Engineer: How does an antibody grip a surface where greasy side chains lie among acidic groups that are costly to pull out of water? The target is the sensor protein CitS from Halalkalibacterium halodurans.

Target: AQTHEFSNKLNTISGFLQLGKIDEAVDFIQKERKIQQEWIHFFIERVNDPTVSAVLLGKISQAQELGIDVDIDPSSQLLTPLQERQQELLVTMIGNLLENAFDALLASGIENKKIYISFTDMGDDFIFEVEDNGPGIPPQLMESIFEEGFSTKEGTHRGFGLALVKKAVHELGGAIFLEEGELGGACFVLTIPKHE

Starting Fv: VH: EVQLVESGGGLVQPGGSLRLSCAASGFTFSNYAMHWVRQAPGKGLEWVARISWSGGYTRYADSVKGRFTISADTSKNTAYLQMNSLRAEDTAVYYCARGGFRYPLDYWGQGTLVTVSS VL: DIQMTQSPSSLSASVGDRVTITCRASQSIYSYVAWYQQKPGKAPKLLIYAASSLQSGVPSRFSGSRSGTDFTLTISSLQPEDFATYYCQQYYSWPLTFGQGTKVEIK

Folding the sequences together gives this model.
């Protein structure tokens, strides 16, 4: 799906250029990048790690293509330098939490799909939160969704990546929590100590 | 210089409505969340509501859910608190404050008094 | 909801005294604690965030510390302008909650 959408955009640009409509090509490119420019400015000011910024930008772009509205708490910041291992595992954890939310929302019947992201380095820990407005997690599944081999077929469309997140955060000495989200869905909270 | 200026307080009867405003200056409003915190006369501080800047994501204290609505106008750098079905226990000084999730309330306005009395 | 139990509710002290105010969270909140100063008729002012970080412009006589779920605000040498009410506040989880306040009065 992403490959087809990218090809369509390239064909549109190429068509304008072949017809000598340079101003139209520039306008199309600028409009396609306008929302990304606002996110890029946010990440330049608030996130001091280019790898984490790239993952978040990539996932925001993917969400837009999926029809999912993503919002980041404007007070979010990650300005404290990450150790190399923290960066590697955090990128994996962020990606898997967002994919879990995408899967749950896409499997739901709701039309106004939303994800809310917040993160902070204003304490002894790095904290990341990913909240969606999809189906929540039944109480009887709350502990089992982190187990290896848990199937998304079991009615939540969450799970496989969550076991990886739990292993990764444990390696960093942190924890993952599931909270009841105010959007009506799931709210996953990562805590990672800055120092072991 | 960061400034937050509340307005719209006053005297209102039980069951009435009032809309508070918080005008922000000296910072990029869209980089923060805005909160309302209230303080009844002679009492402590109680968090009331917050809004993320993208305009959609709000949180409320249980005591005000369903009666109060927080909103923001980015073009005016202004947050609002629409207060409906007011009760005597809503009588307080209402402060707006700049903050966010897991981010402290680092600047506060001077407050606006709301009195709910027959 | 996370309760922040603050003590004492009031204290009297002299200029130059060392003052200690404590706050206990009802569950783990890591270091997501702020301390505010409020003078009569004025808005609260942030003093300490992240349990121990001093807000810009706040005198170095103010400090904060954490031991588990116990948090402490210390004023190392009380000045005349420090007579006020102090609040702790957790900002780890919704709803945000405050301690009941500690009024510091001149002896």

Analyst: It has to replace the interactions that water supplies. Every structure and outcome here is a prediction, with no measurement behind it. Numbering runs sequentially along each chain, and the baseline is the best design so far.

Engineer: What is the net effect of heavy-chain M34→I + light-chain S28→R + light-chain Q55→E?

Analyst: No net effect is predicted. The start has no reliable docking position, and these mutations in CDR-H1, L1 and L2 supply none. The baseline stands.

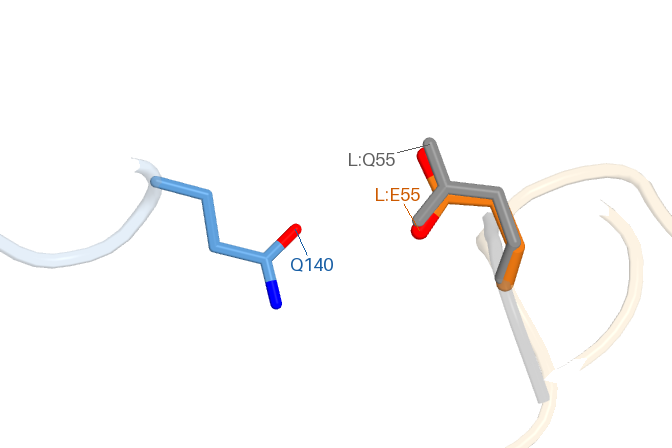
Light-chain Q55→E near target Q140, with the old binder overlaid on the new pose, the old side chain gray, the new orange and target residues blue. These views use one predicted model apiece and draw its polar contacts as dashes; the text follows the consensus of the predictions, so the two can differ.

Engineer: Describe how heavy-chain M34→I + S52→Y binds.

Analyst: Just as poorly, in the prediction. Even with a larger aromatic side chain in CDR-H2, the placement stays uncertain, so neither mutation is kept.

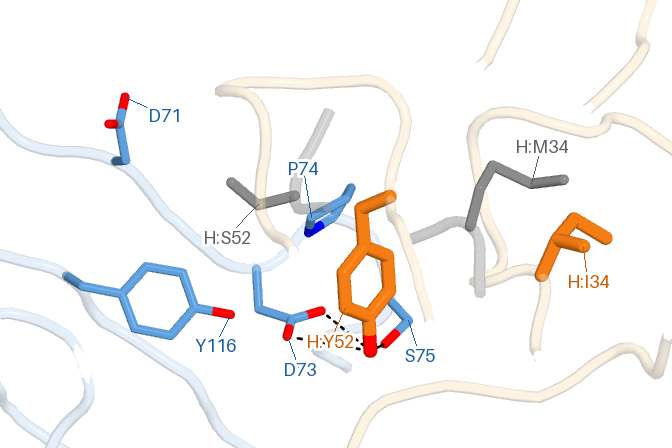
Heavy-chain S52→Y + M34→I with target D71, D73, P74, S75 and Y116.

Engineer: Is heavy-chain A33→H + light-chain Y91→H bad news?

Analyst: No, predicted binding rises sharply, and this becomes the baseline. A defined complex emerges, where heavy-chain H33 in CDR-H1 rests against target D73 and hydrogen-bonds to it, as alanine's methyl cannot. Light-chain H91 in CDR-L3 only grazes target M122. The hydrogen bond is a plausible cause, but this step doesn't separate the mutations.

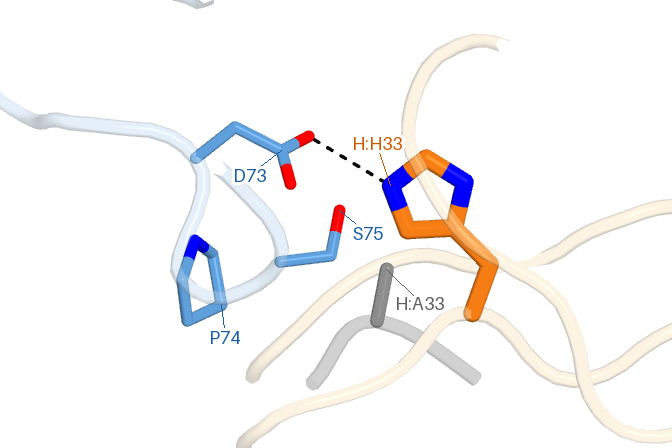
Heavy-chain A33→H with target D73, P74 and S75.

Engineer: Is heavy-chain R59→L an improvement?

Analyst: No, it is a large predicted setback and is discarded. This CDR-H2 arginine lies against target E182 and forms a salt bridge with it. Leucine cannot pair with a carboxylate, and the whole placement becomes uncertain, suggesting the bridge is an anchor.

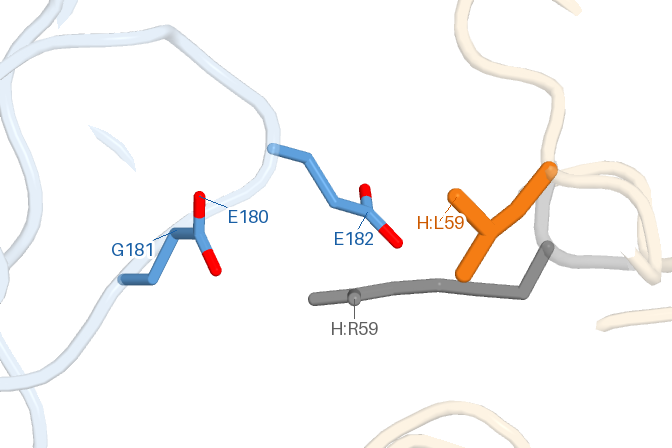
Heavy-chain R59→L with target E180, G181 and E182.

Engineer: Would you expect heavy-chain H33→Y + heavy-chain M34→I + light-chain H91→Y to loosen the hold?

Analyst: Yes, the modelled hold loosens, so the baseline stays. The local contacts don't explain it: heavy-chain Y33 still bonds to target D73, light-chain Y91 still brushes target M122, and heavy-chain position 34 has no lasting contact. Elsewhere, heavy-chain Y57 loses its hydrogen bond to target D71, which may contribute.

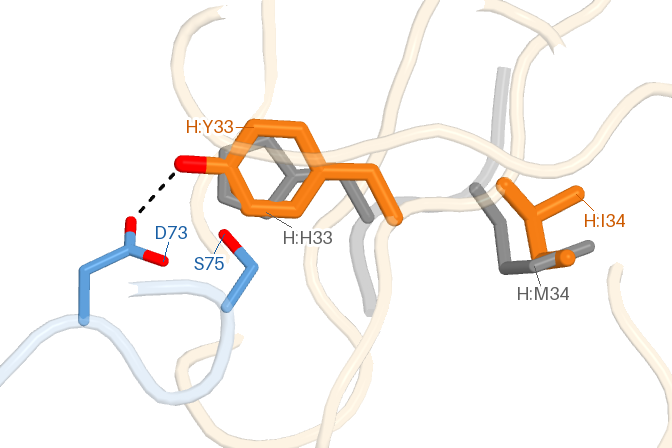
Heavy-chain H33→Y + M34→I with target D73 and S75.

Engineer: Would binding be better or worse after heavy-chain Y57→R?

Analyst: Neither, it is predicted to be similar, and tyrosine stays. The CDR-H2 tyrosine hydrogen-bonds to target D71 and K114 and lies against Y116, E182 and L183. Arginine keeps only target Y116 and sits near the likewise positive K114. Some packing on target T120 and M122 also goes, but new heavy-chain hydrogen bonds to target D71, D73 and S75 may compensate.

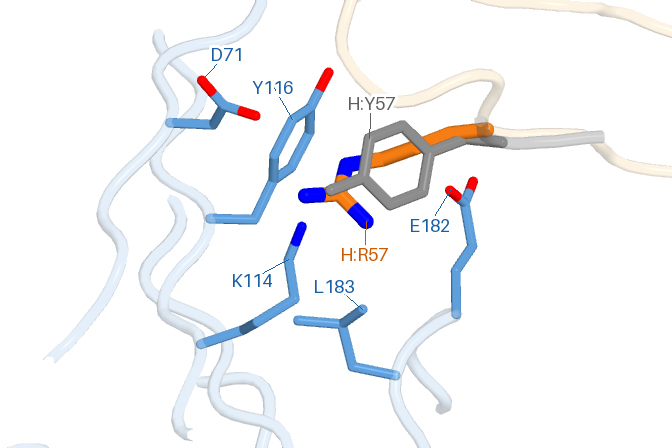
Heavy-chain Y57→R with target D71, K114, Y116, E182 and L183.

Engineer: What is the net effect of heavy-chain M34→I + light-chain L96→Y?

Analyst: A predicted gain, and both join the baseline. Neither position, in CDR-H1 or CDR-L3, steadily touches the target before or after. Heavy-chain Y103 gains packing against target S75, so the effect may be indirect, through loop shape. Neither mutation can take sole credit.

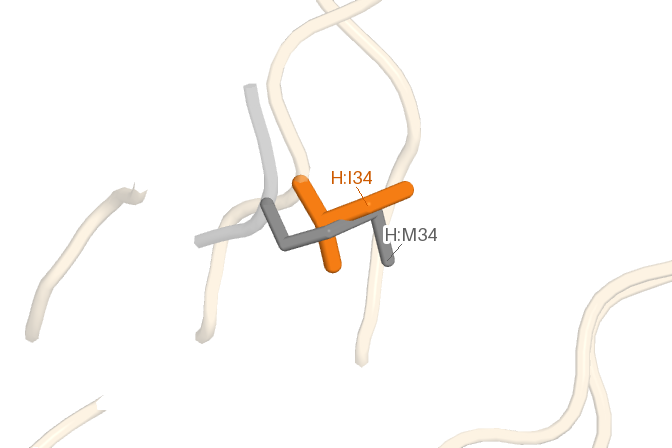
Heavy-chain M34→I, with no target residue near enough to draw.

Engineer: Describe how heavy-chain G55→R + Y103→W + Y107→S binds.

Analyst: About like the baseline, by prediction, so the set is dropped. Where glycine has no stable contact, CDR-H2 R55 forms a salt bridge with target D71 and bonds to the I72 backbone. In CDR-H3, W103 keeps tyrosine's packing on target S75 and M122 but loses its hydrogen bonds to S75 and Q77. Heavy-chain position 107 stays out of steady contact, while some contacts with target D73, Y116 and M122 disappear elsewhere.

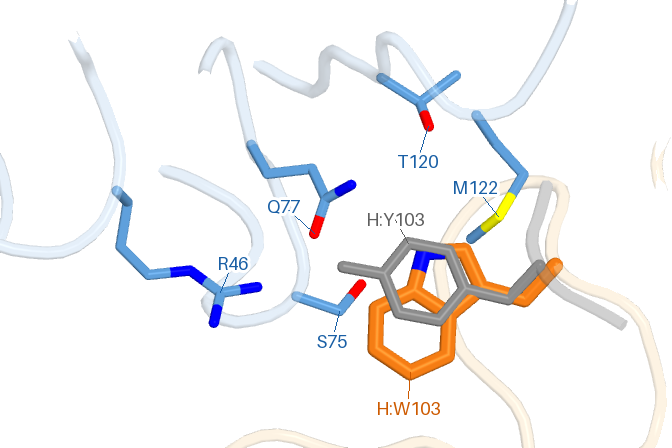
Heavy-chain Y103→W with target R46, S75, Q77, T120 and M122.

Engineer: Is heavy-chain G55→H + light-chain S53→K bad news?

Analyst: No, the prediction is neutral, and neither is kept. Both positions newly engage the target. Heavy-chain H55 hydrogen-bonds to target D69 and D71. Light-chain K53 in CDR-L2 bonds to the target M122 backbone but approaches target K194, where repulsion may offset the gains.

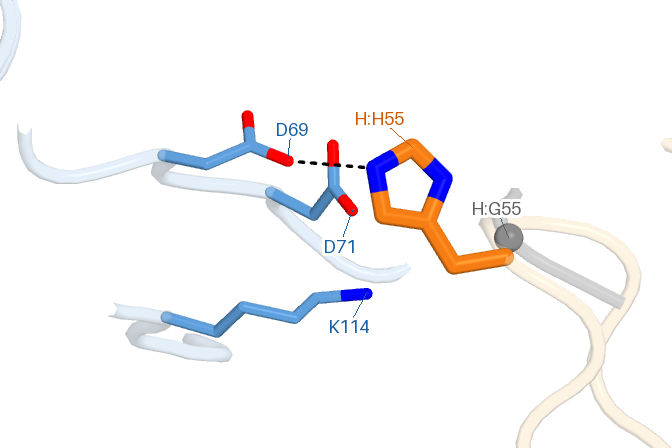
Heavy-chain G55→H with target D69, D71 and K114.

Engineer: Is heavy-chain W53→P + light-chain Q55→E + light-chain W94→R an improvement?

Analyst: No, computed binding is on par, leaving the baseline unchanged. In CDR-L3, W94 only skims target E182, whereas arginine forms salt bridges with target E129 and E182. The other positions make no persistent contact either way. The cost of dehydrating charges, or heavy-chain Y103's lost packing on target S75, may cancel the benefit.

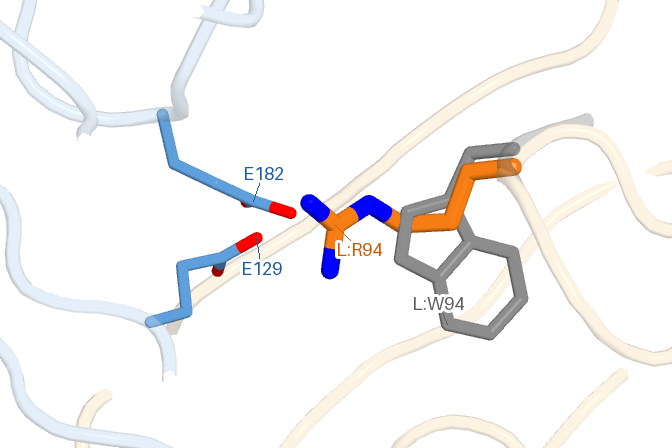
Light-chain W94→R with target E129 and E182.

Engineer: Would you expect heavy-chain N31→D to loosen the hold?

Analyst: No, the expected hold is about unchanged, and asparagine stays. Its glancing CDR-H1 contacts give way to a salt bridge with target R46, but packing on target S75 and M122 lessens elsewhere, perhaps an even trade.

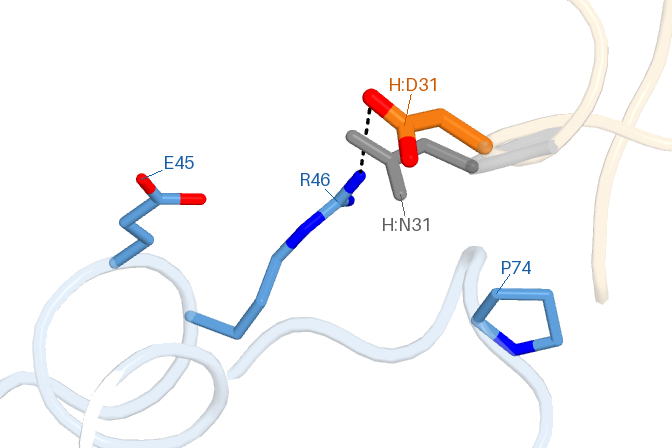
Heavy-chain N31→D with target E45, R46 and P74.

Engineer: Better or worse after heavy-chain G55→R + Y103→W?

Analyst: Better, the prediction says, and this becomes the baseline. Unlike glycine, heavy-chain R55 bridges to target D69 and D71 and leans on Y116. Heavy-chain W103 again keeps the packing and gives up the hydrogen bonds. The earlier step with this pair differs only by heavy-chain Y107→S, so that serine apparently erases the gain, perhaps by weakening support for CDR-H3.

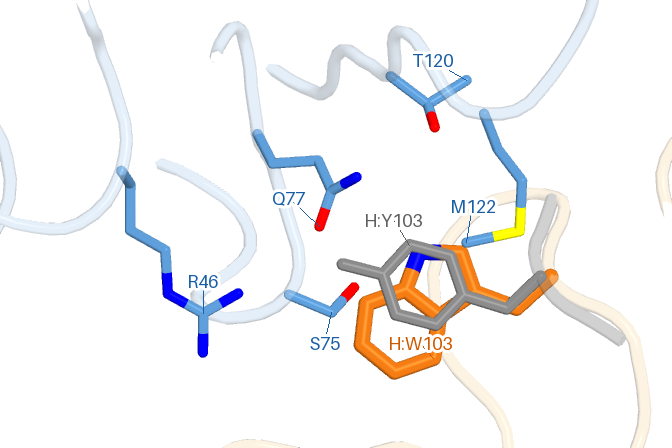
Heavy-chain Y103→W with target R46, S75, Q77, T120 and M122.

Engineer: What is the net effect of heavy-chain R55→S?

Analyst: A predicted loss, so arginine stays. Serine hydrogen-bonds to target Y116 but surrenders the salt bridges to D69 and D71, and other contacts shift. This single mutation suggests that a long, positive side chain suits these acids.

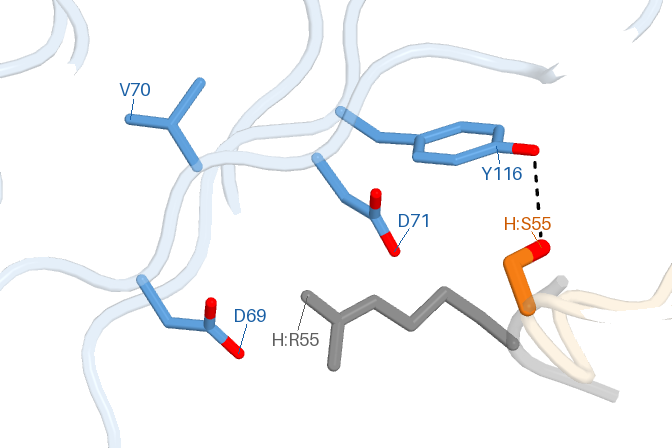
Heavy-chain R55→S with target D69, V70, D71 and Y116.

Engineer: Describe how heavy-chain F101→Y + light-chain S53→K binds.

Analyst: Much as the baseline does, as modelled, so neither is adopted. CDR-H3 F101 covers target S118, F119, T120, I127 and E129. Tyrosine adds a hydrogen bond to target E129 but loses I127. Light-chain K53 again gains a backbone bond to target M122 while nearing positive K194. Gains and losses seem to balance.

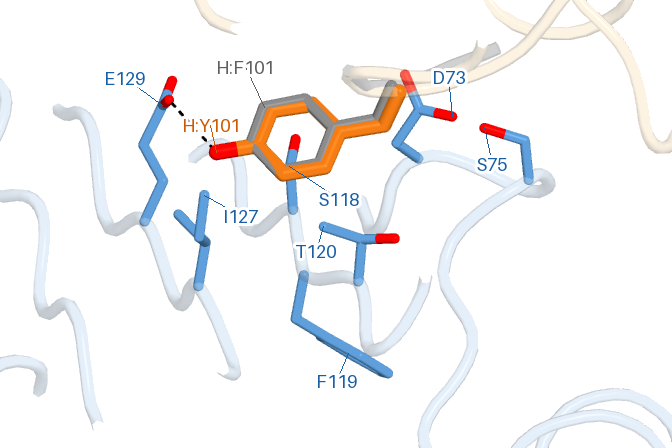
Heavy-chain F101→Y with target S75, S118, F119, T120, I127 and E129.

Engineer: Which design is best overall?

Analyst: The one carrying heavy-chain A33→H + M34→I + G55→R + Y103→W and light-chain Y91→H + L96→Y. It is predicted to bind far better than the start, with a confidently modelled interface.

Final Fv: VH: EVQLVESGGGLVQPGGSLRLSCAASGFTFSNYHIHWVRQAPGKGLEWVARISWSRGYTRYADSVKGRFTISADTSKNTAYLQMNSLRAEDTAVYYCARGGFRWPLDYWGQGTLVTVSS VL: DIQMTQSPSSLSASVGDRVTITCRASQSIYSYVAWYQQKPGKAPKLLIYAASSLQSGVPSRFSGSRSGTDFTLTISSLQPEDFATYYCQQHYSWPYTFGQGTKVEIK

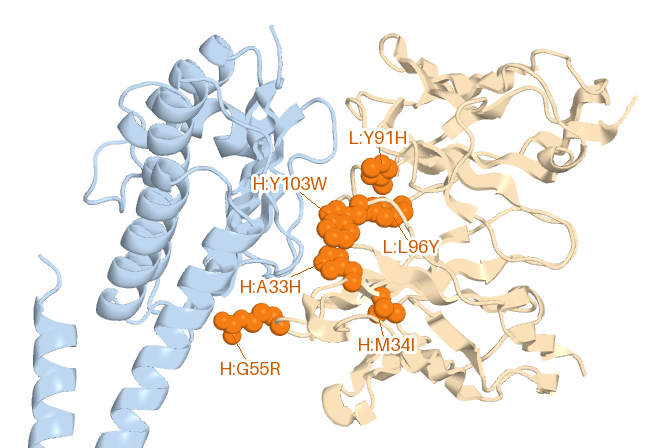
The final complex, with the target pale blue, the binder pale orange and side chains that differ from the start as orange spheres.

Engineer: What does this target want from a binder?

Analyst: The predictions favor positive side chains facing its acids: heavy-chain R55 at target D69 and D71, heavy-chain R50 and R59 at target E182, and heavy-chain R102 at target E129 and E179. They also favor hydrogen-bond donors, heavy-chain H33 and S52, at target D73. Aromatic rings provide much of the packing, with heavy-chain Y57 on target Y116 and L183, and heavy-chain F101 and W103 joining light-chain Y30, Y32, Y49 and Y92 around target M122, D125 and I127. Many of these roles rest on modelled contacts alone.

The predictions argue against leucine at heavy-chain 59 and serine at heavy-chain 55 or 107. Also avoid assuming that another salt bridge or hydrogen bond will help, since several bring no predicted gain.